# Editing a nanobody against a clan AA aspartic protease

The target was a clan AA aspartic protease from Alphaproteobacteria, possibly one domain of a larger protein. The site was a patch of strands, loops and a little helix, with hydrophobic and charged side chains close together.

Target sequence: MGVFRQALRLSNMARPEIEAIDAKALVDSGALELCIPKHLAIQLKLETVEQREITTADGAKHLVDYVGPVRVEMFGRKAITGALVVGDEVLLGAVPMETMDVLIDPRRMQVIPNPDNPNVPAAIVKGAR

Starting nanobody: QVQLQESGGGLVQPGGSLRLSCAASGRTFNILVMSWFRQAPGKEREFVAVAVVKPAETFYADSVQGRFTVSRDDAKNTVYLQMNSLKPEDTAVYYCAIERIITPTYTIIYWGQGTQVTVSS

Predicted structure:
């Protein structure tokens, strides 16, 4: 169970005129995707790309909307990704963390920028010359 | 200092196709996304499509979903927009944009000059 939260900012990259949302995301190293509650998807006017099947902890399967493009920002680092519309809190999964090159610090129970690349995410540098 | 040059616009009949290209030159590193926007006369600029660099993923405005495809050629620093099943409401100036990370807290969006697409009989 992830028991800590990390501040981040969410916006709709397709609708930059819509005010960004500051949220405290539940950090979950066991999840892959960014997850957002329905009311935030509506507030940001995020459009559905497709539906995806998820399996909840009790083994039940659900179809949920996958929406985007979502801009995620923390520590000045940015990711553009889709999000699953599920649950009642923002959930920060592995995909956006990898894009922003941030890590879970187990000693302090928080997310930190990757100490090897404190200024620019390594994931973005690979796409440049 | 990134320069963007769009090409491929023109006049096409409804139902036709066009392929837009956007060649990037200069400091083409630390790129977050490559995008297409459009602006019709008297309207605000609107999002069309985005190619996200990492994770490699594409997103589209609802109005073009299923008809337009964005793609990248990294060797040529070029982003493409394949536009199929064109409609008169797709008539607009199409702009390429690249968002580049400059410092941890700053990004810059570079815009091309635009290319006209006109869909009419």
């Amino acid at each position: 169970m992830g028991v800590f939260r990390q501040a981040l900012r969410l916006s709709n990259m397709a609708r930059p005129e819509i005010e960004a949302i500051d949220a405290k995301a539940l950090v979950d190293s066991g999840a892959l995707e960014l997850c957002i509650p329905k009311h935030l998807a509506i507030q940001l006017k995020l459009e559905t790309v497709e539906q995806r099947e998820i399996t909840t902890a009790d083994g039940a399967k659900h179809l949920v909307d996958y929406v985007g493009p979502v801009r995620v920002e923390m520590f000045g680092r940015k990711a553009i990704t889709g999000a699953l519309v599920v649950g009642d809190e923002v959930l920060l999964g592995a995909v956006p963390m990898e894009t922003m090159d941030v890590l879970i610090d187990p000693r302090r129970m928080q997310v930190i920028p990757n100490p090897d690349n404190p200024n620019v995410p390594a994931a973005i540098v690979k796409g440049a010359r | 200092q990134v320069q963007l040059q769009e090409s491929g616009g023109g006049l096409v009949q409804p139902g036709g196709s066009l392929r837009l290209s956007c060649a990037a030159s200069g400091r083409t590193f630390n790129i977050l996304v490559m995008s297409w926007f459009r602006q019709a006369p008297g309207k605000e600029r609107e999002f069309v499509a985005v190619a996200v660099v990492k994770p490699a993923e594409t997103f589209y405005a609802d109005s073009v979903q299923g008809r337009f495809t964005v793609s990248r050629d990294d060797a040529k620093n070029t982003v493409y927009l394949q536009m199929n099943s064109l409609k008169p409401e797709d008539t607009a100036v199409y702009y390429c944009a690249i968002e580049r990370i400059i410092t941890p807290t700053y990004t810059i969006i570079y815009w091309g000059q635009g290319t006209q697409v006109t869909v009419s009989s």

All the structures and binding effects described here were predicted by computer, and none was measured. Residues are numbered sequentially along each chain, without an antibody numbering scheme. Every edit was made in the binder, and each design was compared with the best design so far.

## Val33Leu and Phe59Tyr

We began with binder Val33, in CDR1, which rested against target Met13 and Ile80, and Phe59, in CDR2, which lay across target Val49, Gly68, Pro69, Thr81 and Gly82. With leucine and tyrosine there, the modelled interface deteriorated sharply. No reliable binding arrangement emerged. Both edits added bulk, so crowding at either position was plausible.

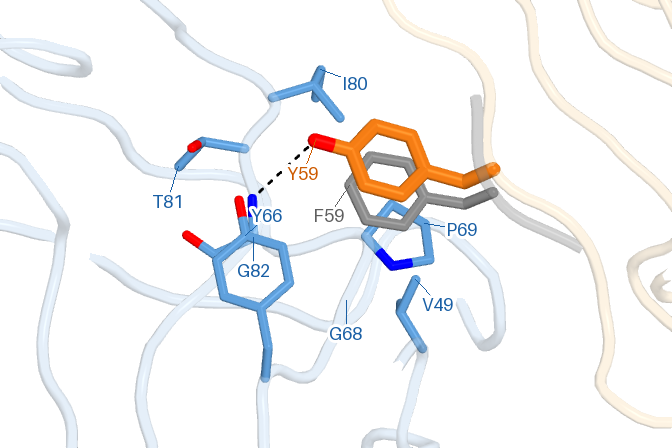
Phe59Tyr near target Val49, Gly68 and Pro69, with the old side chain gray, the new one orange and target residues blue. The close-ups each come from a single predicted structure, whose polar contacts are dashed; a bond that most other predictions lack is treated as absent in the text.

## Phe59Ser and Tyr106Arg

Here Phe59 became serine, and CDR3 Tyr106, which only grazed target Lys78, became arginine. The pair was predicted to be severely damaging, and the nanobody could not be placed with confidence. Serine gave up the ring's broad surface, while arginine may have been repelled by the lysine.

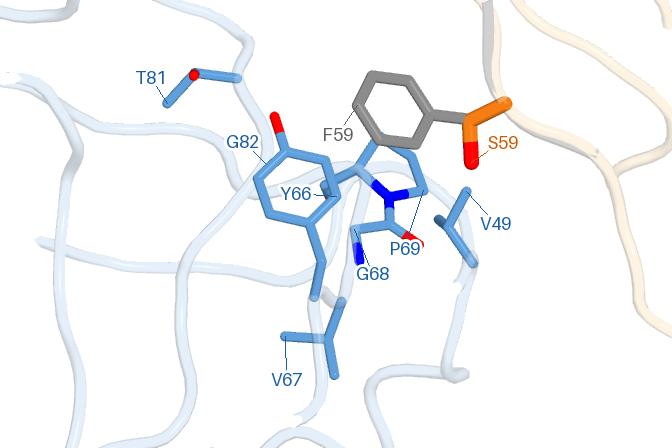
Phe59Ser laid onto the earlier design's pose, near target Val49, Gly68 and Pro69.

## Val50Gln and Ile101Val

Binder Val50, in CDR2, sat against target Met13 and Pro69, and CDR3 Ile101 touched target Ile124. Changing them to glutamine and valine made the modelled interface deteriorate badly, leaving no dependable pose. A polar amide may have suited that greasy spot poorly, although the shorter side chain at 101 could also have cost packing.

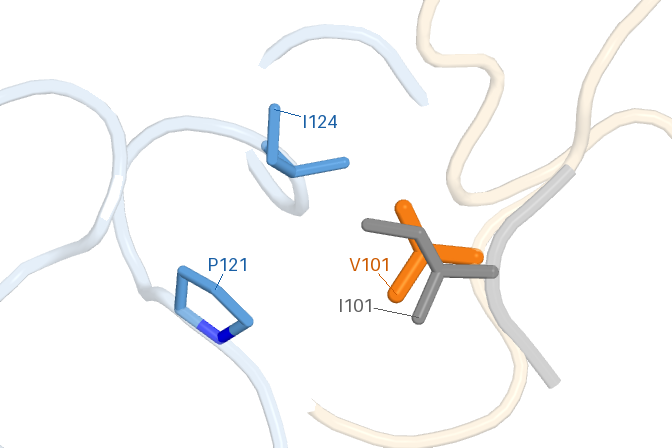
Ile101Val laid onto the earlier design's pose, near target Pro121 and Ile124.

## Ser35Pro and Pro104Leu

This design put proline at binder Ser35, which brushed target Met13, and leucine at CDR3 Pro104, which leaned on target Asn119. The prediction was heavy damage, with no settled pose. Since proline restricts the backbone, adding one and removing another may have disturbed the binder's own shape.

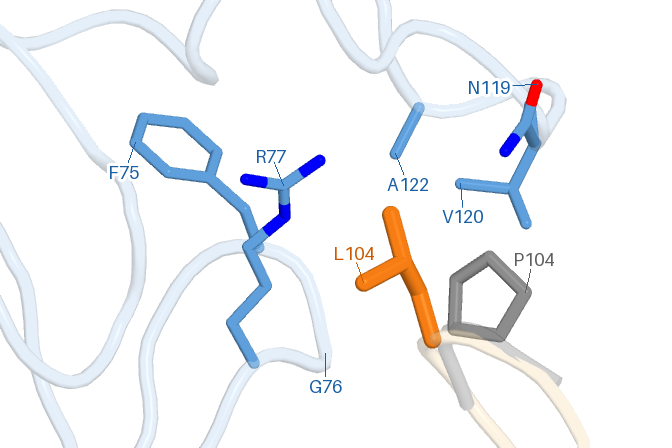
Pro104Leu near target Phe75, Gly76, Arg77 and Asn119.

## Ser35Phe and Glu57Val

Next, Ser35 became phenylalanine, and valine replaced CDR2 Glu57, which both packed against and hydrogen-bonded to target Tyr66. These edits were predicted to be tolerated, with no real gain, and were not carried forward.

Phe35 settled against target Met13, Val57 made no lasting contact, and binder Thr107 gained a hydrogen bond to target Lys78. Gains and losses may have cancelled, but the bond to Tyr66 appeared dispensable in this setting.

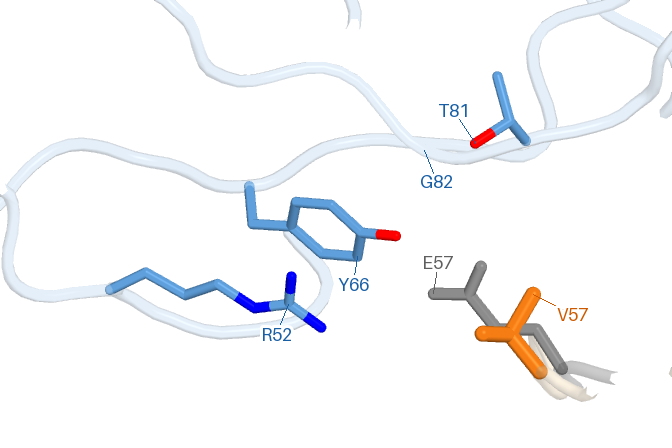
Glu57Val near target Arg52 and Tyr66.

## Val33Phe and Pro55Thr

Binder Val33, beside target Met13 and Ile80, now became phenylalanine. CDR2 Pro55, which touched Val95 on a target helix, became threonine. The modelled interface deteriorated greatly, and no trustworthy complex formed. As with leucine, position 33 may have lacked room, though losing the proline could have loosened CDR2.

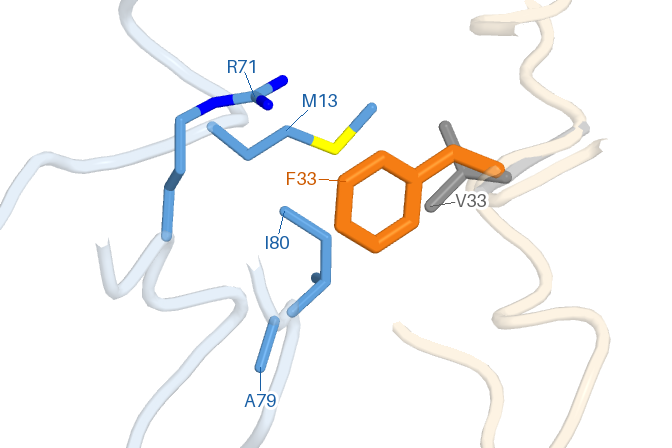
Val33Phe laid onto the earlier design's pose, near target Met13 and Ile80.

## Leu32Gln and Pro104Met

CDR1 Leu32 lay against target Lys78 and Ile80. It became glutamine, while Pro104, next to target Asn119, became methionine. The combination was predicted to be damaging, though less so than the earlier losses.

Gln32 still touched Ile80 and hydrogen-bonded to the Lys78 backbone. Met104 reached target Phe75, Gly76, Arg77 and Asn119, forming a backbone hydrogen bond with the last. Binder Glu57 gained a salt bridge to target Arg52, while binder Thr107 lost its packing against Lys78. The contacts did not explain the decline; burying an amide or losing proline's rigidity may have carried a cost.

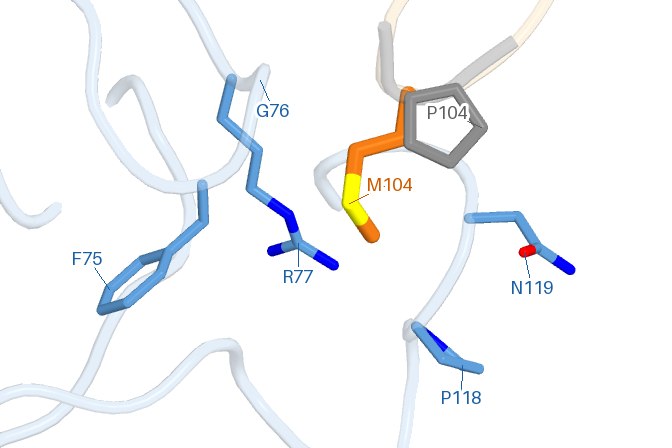
Pro104Met near target Phe75, Gly76, Arg77 and Asn119.

## Asn30Trp and Phe59Glu

Tryptophan replaced CDR1 Asn30, which touched target Val120, and glutamate replaced Phe59 on the patch around target Pro69. Predicted damage was severe, with no convincing pose. A carboxylate would be costly to bury on that uncharged surface, and the large tryptophan may have added trouble of its own.

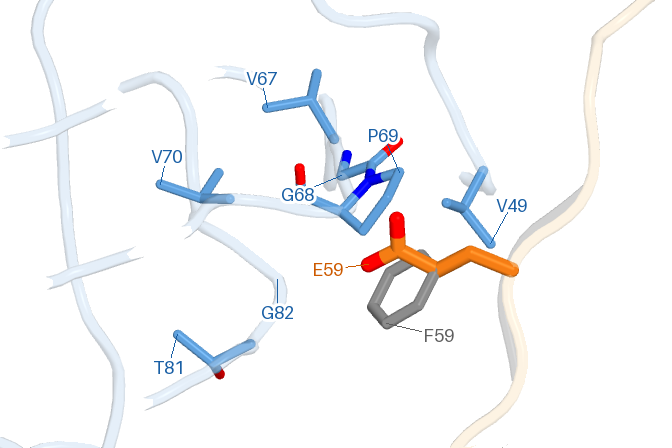
Phe59Glu laid onto the earlier design's pose, near target Val49, Gly68 and Pro69.

## Phe29Trp and Glu99Ile

CDR1 Phe29 rested on target Ala128, and CDR3 Glu99 formed a salt bridge with target Arg71. When they became tryptophan and isoleucine, the modelled interface deteriorated steeply and the binder's position became uncertain. Isoleucine could not pair with the arginine, a likely cost, but the larger ring at 29 could not be ruled out.

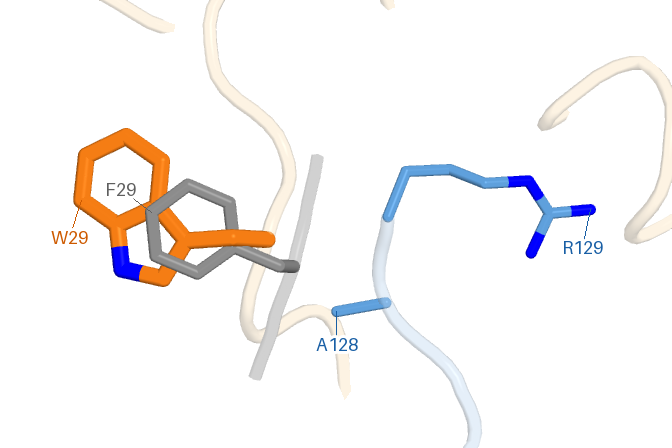
Phe29Trp laid onto the earlier design's pose, near target Ala128 and Arg129.

## Ile31Ala and Val50Ile

CDR1 Ile31, which skimmed target Ile124, became alanine, and Val50, against target Met13 and Pro69, became isoleucine. The modelled interface held about level, so the starting nanobody remained the best design so far.

Ala31 had no stable contact. Ile50 kept Met13 but no longer packed against Pro69, and binder Val33 lost its hold on Met13. Set beside the glutamine design, this suggested that position 50 preferred a hydrophobic side chain but allowed some variation in size.

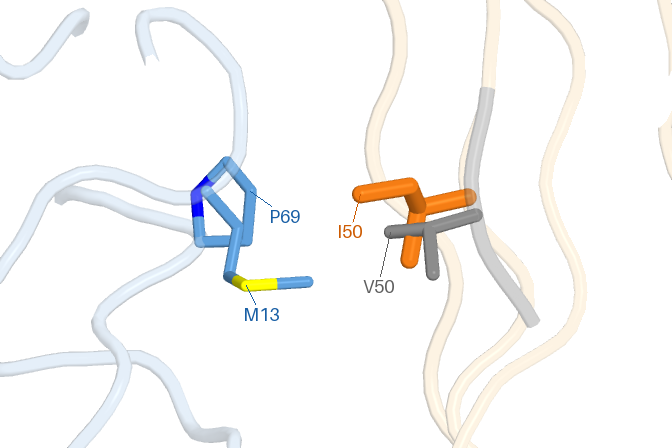
Val50Ile near target Met13 and Pro69.

## Thr28Phe and Leu32Arg

Phenylalanine replaced CDR1 Thr28, at the fringe of target Gly127 and Ala128, and arginine replaced Leu32, against target Lys78 and Ile80. This was predicted to be highly damaging, and no clear binding mode remained. Arginine may have fitted poorly between a hydrophobic residue and another positive charge, although its effect was not isolated.

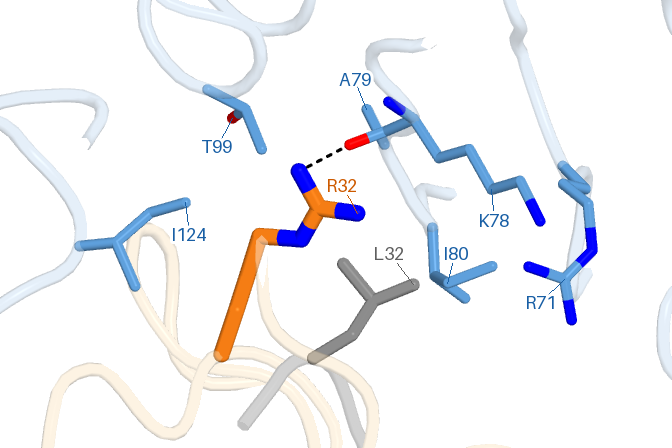
Leu32Arg near target Arg71, Lys78 and Ile80.

## Leu32Glu and Ser35Trp

What about the opposite charge beside target Lys78 and Ile80? Leu32 became glutamate, and Ser35, at the edge of target Met13, became tryptophan. The modelled interface deteriorated drastically, with no reliable pose. Burying a charge against Ile80 may have outweighed any attraction to the lysine. Tryptophan might also have been too large where phenylalanine had fitted.

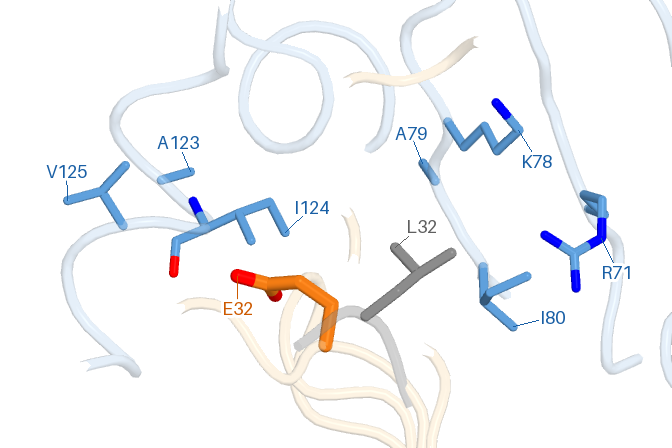
Leu32Glu laid onto the earlier design's pose, near target Arg71, Lys78 and Ile80.

## Leu32Asp and Thr107Ile

Leu32 then became aspartate, and CDR3 Thr107, which also leaned on target Lys78, became isoleucine. Again the predicted damage was large and the complex ill-defined. Every polar or charged replacement at 32 had accompanied a decline, suggesting that target Ile80 needed a hydrophobic partner. Extra bulk at 107 may have contributed here too.

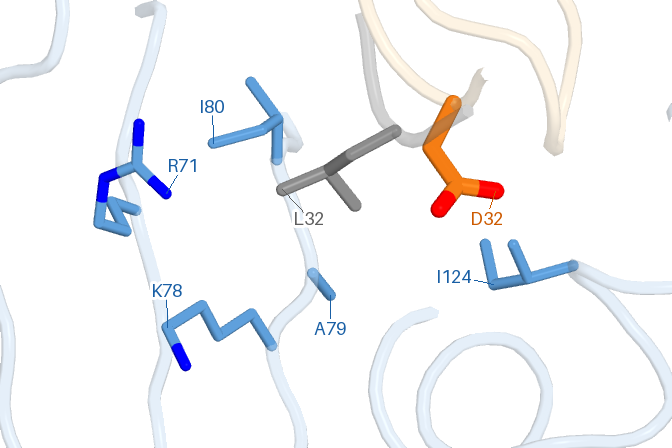
Leu32Asp laid onto the earlier design's pose, near target Arg71, Lys78 and Ile80.

## Phe59Leu and Pro104Gly

Leucine took the place of Phe59 over the target's Pro69 patch, and glycine replaced Pro104 beside target Asn119. The modelled interface deteriorated sharply, with no dependable placement. Leucine was hydrophobic but lacked the flat ring, and glycine would have made CDR3 more flexible. Either could have been responsible.

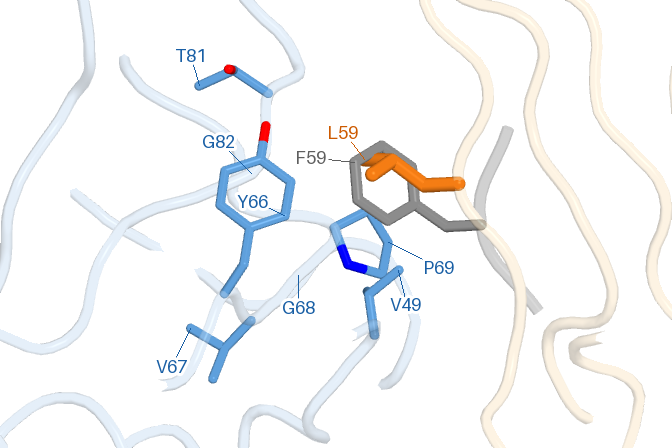
Phe59Leu near target Val49, Gly68 and Pro69.

## Val33Ala and Thr107Ser

Binder Val33, against target Met13 and Ile80, shrank to alanine, and Thr107, against target Lys78, shrank to serine. The pair was predicted to be advantageous, and both edits were carried forward in a new best design so far.

Ala33 only grazed Ile80, and Ser107 only grazed Lys78, so added contact did not explain the gain. Smaller side chains may have let the surfaces settle more comfortably. That would fit the losses seen with larger residues at both positions, though neither edit was tested alone.

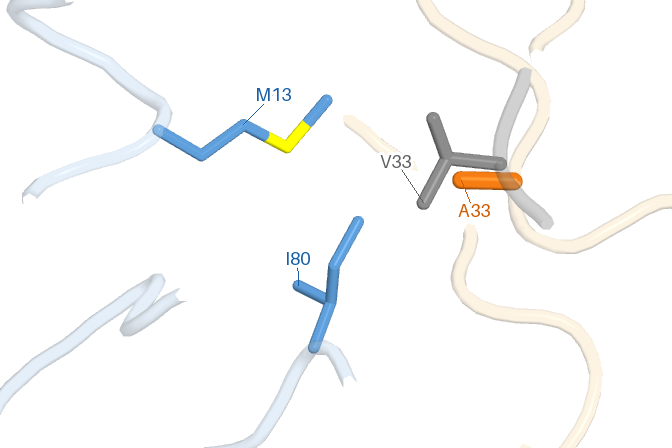
Val33Ala near target Met13 and Ile80.

## Thr105Glu and Tyr106Asp

On that new background, glutamate replaced CDR3 Thr105, which touched target Gly76, and aspartate replaced Tyr106, which brushed target Lys78. The modelled interface improved, and both edits were kept.

Glu105 lightly touched target Phe75, Gly76 and Lys78, Asp106 lightly touched Lys78, and binder Ser107 now packed against it. No new salt bridge appeared. The likely reason was a general attraction between the more acidic loop and this basic part of the target, consistent with the loss seen in the design carrying Arg106.

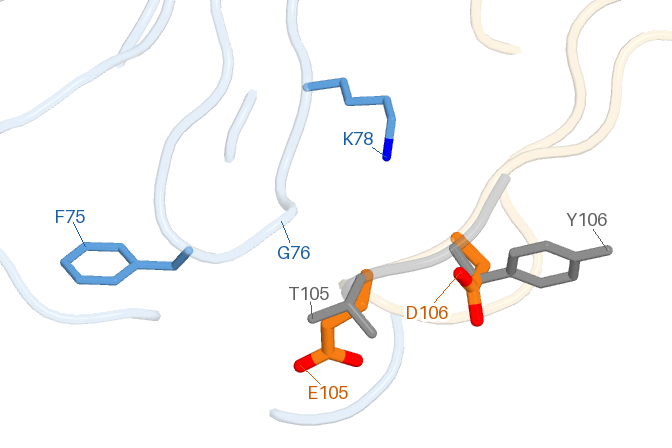
Thr105Glu and Tyr106Asp near target Phe75, Gly76 and Lys78.

## What this target wants from a binder

The best design overall carried Val33Ala, Thr105Glu, Tyr106Asp and Thr107Ser. Its modelled interface was greatly improved over the start, although confidence in that interface was only moderate.

Final nanobody: QVQLQESGGGLVQPGGSLRLSCAASGRTFNILAMSWFRQAPGKEREFVAVAVVKPAETFYADSVQGRFTVSRDDAKNTVYLQMNSLKPEDTAVYYCAIERIITPEDSIIYWGQGTQVTVSS

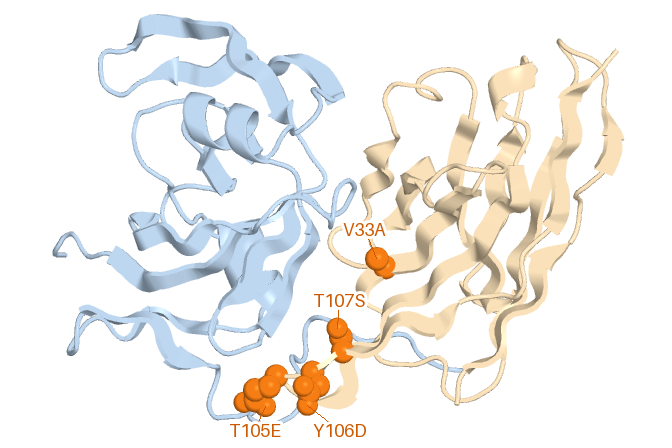
The whole final complex, with the target pale blue, the binder pale orange and side chains that differ from the start shown as orange spheres.

Because the edits came in pairs, the lessons for single positions remained inferences. The predictions favored a hydrophobic center: binder Phe59 across the target's Val49, Gly68 and Pro69 patch, valine or isoleucine at 50 against target Met13, and binder Leu32 with Val52 against target Ile80.

Around that center, they favored keeping binder Glu99 paired with target Arg71, and keeping proline at 55 and 104. In the final model, Pro104 packed against target Asn119 and shared a backbone hydrogen bond with target Arg77. The gains came with small side chains at binder positions 33 and 107 and acidic ones at 105 and 106, near target Lys78.

The predictions argued against added bulk at 33 or 107, polar or charged residues at 32 or 50, positive charge at 106, and every tested substitute for Phe59. They favored keeping the hydrophobic center snug and placing negative charge at its rim.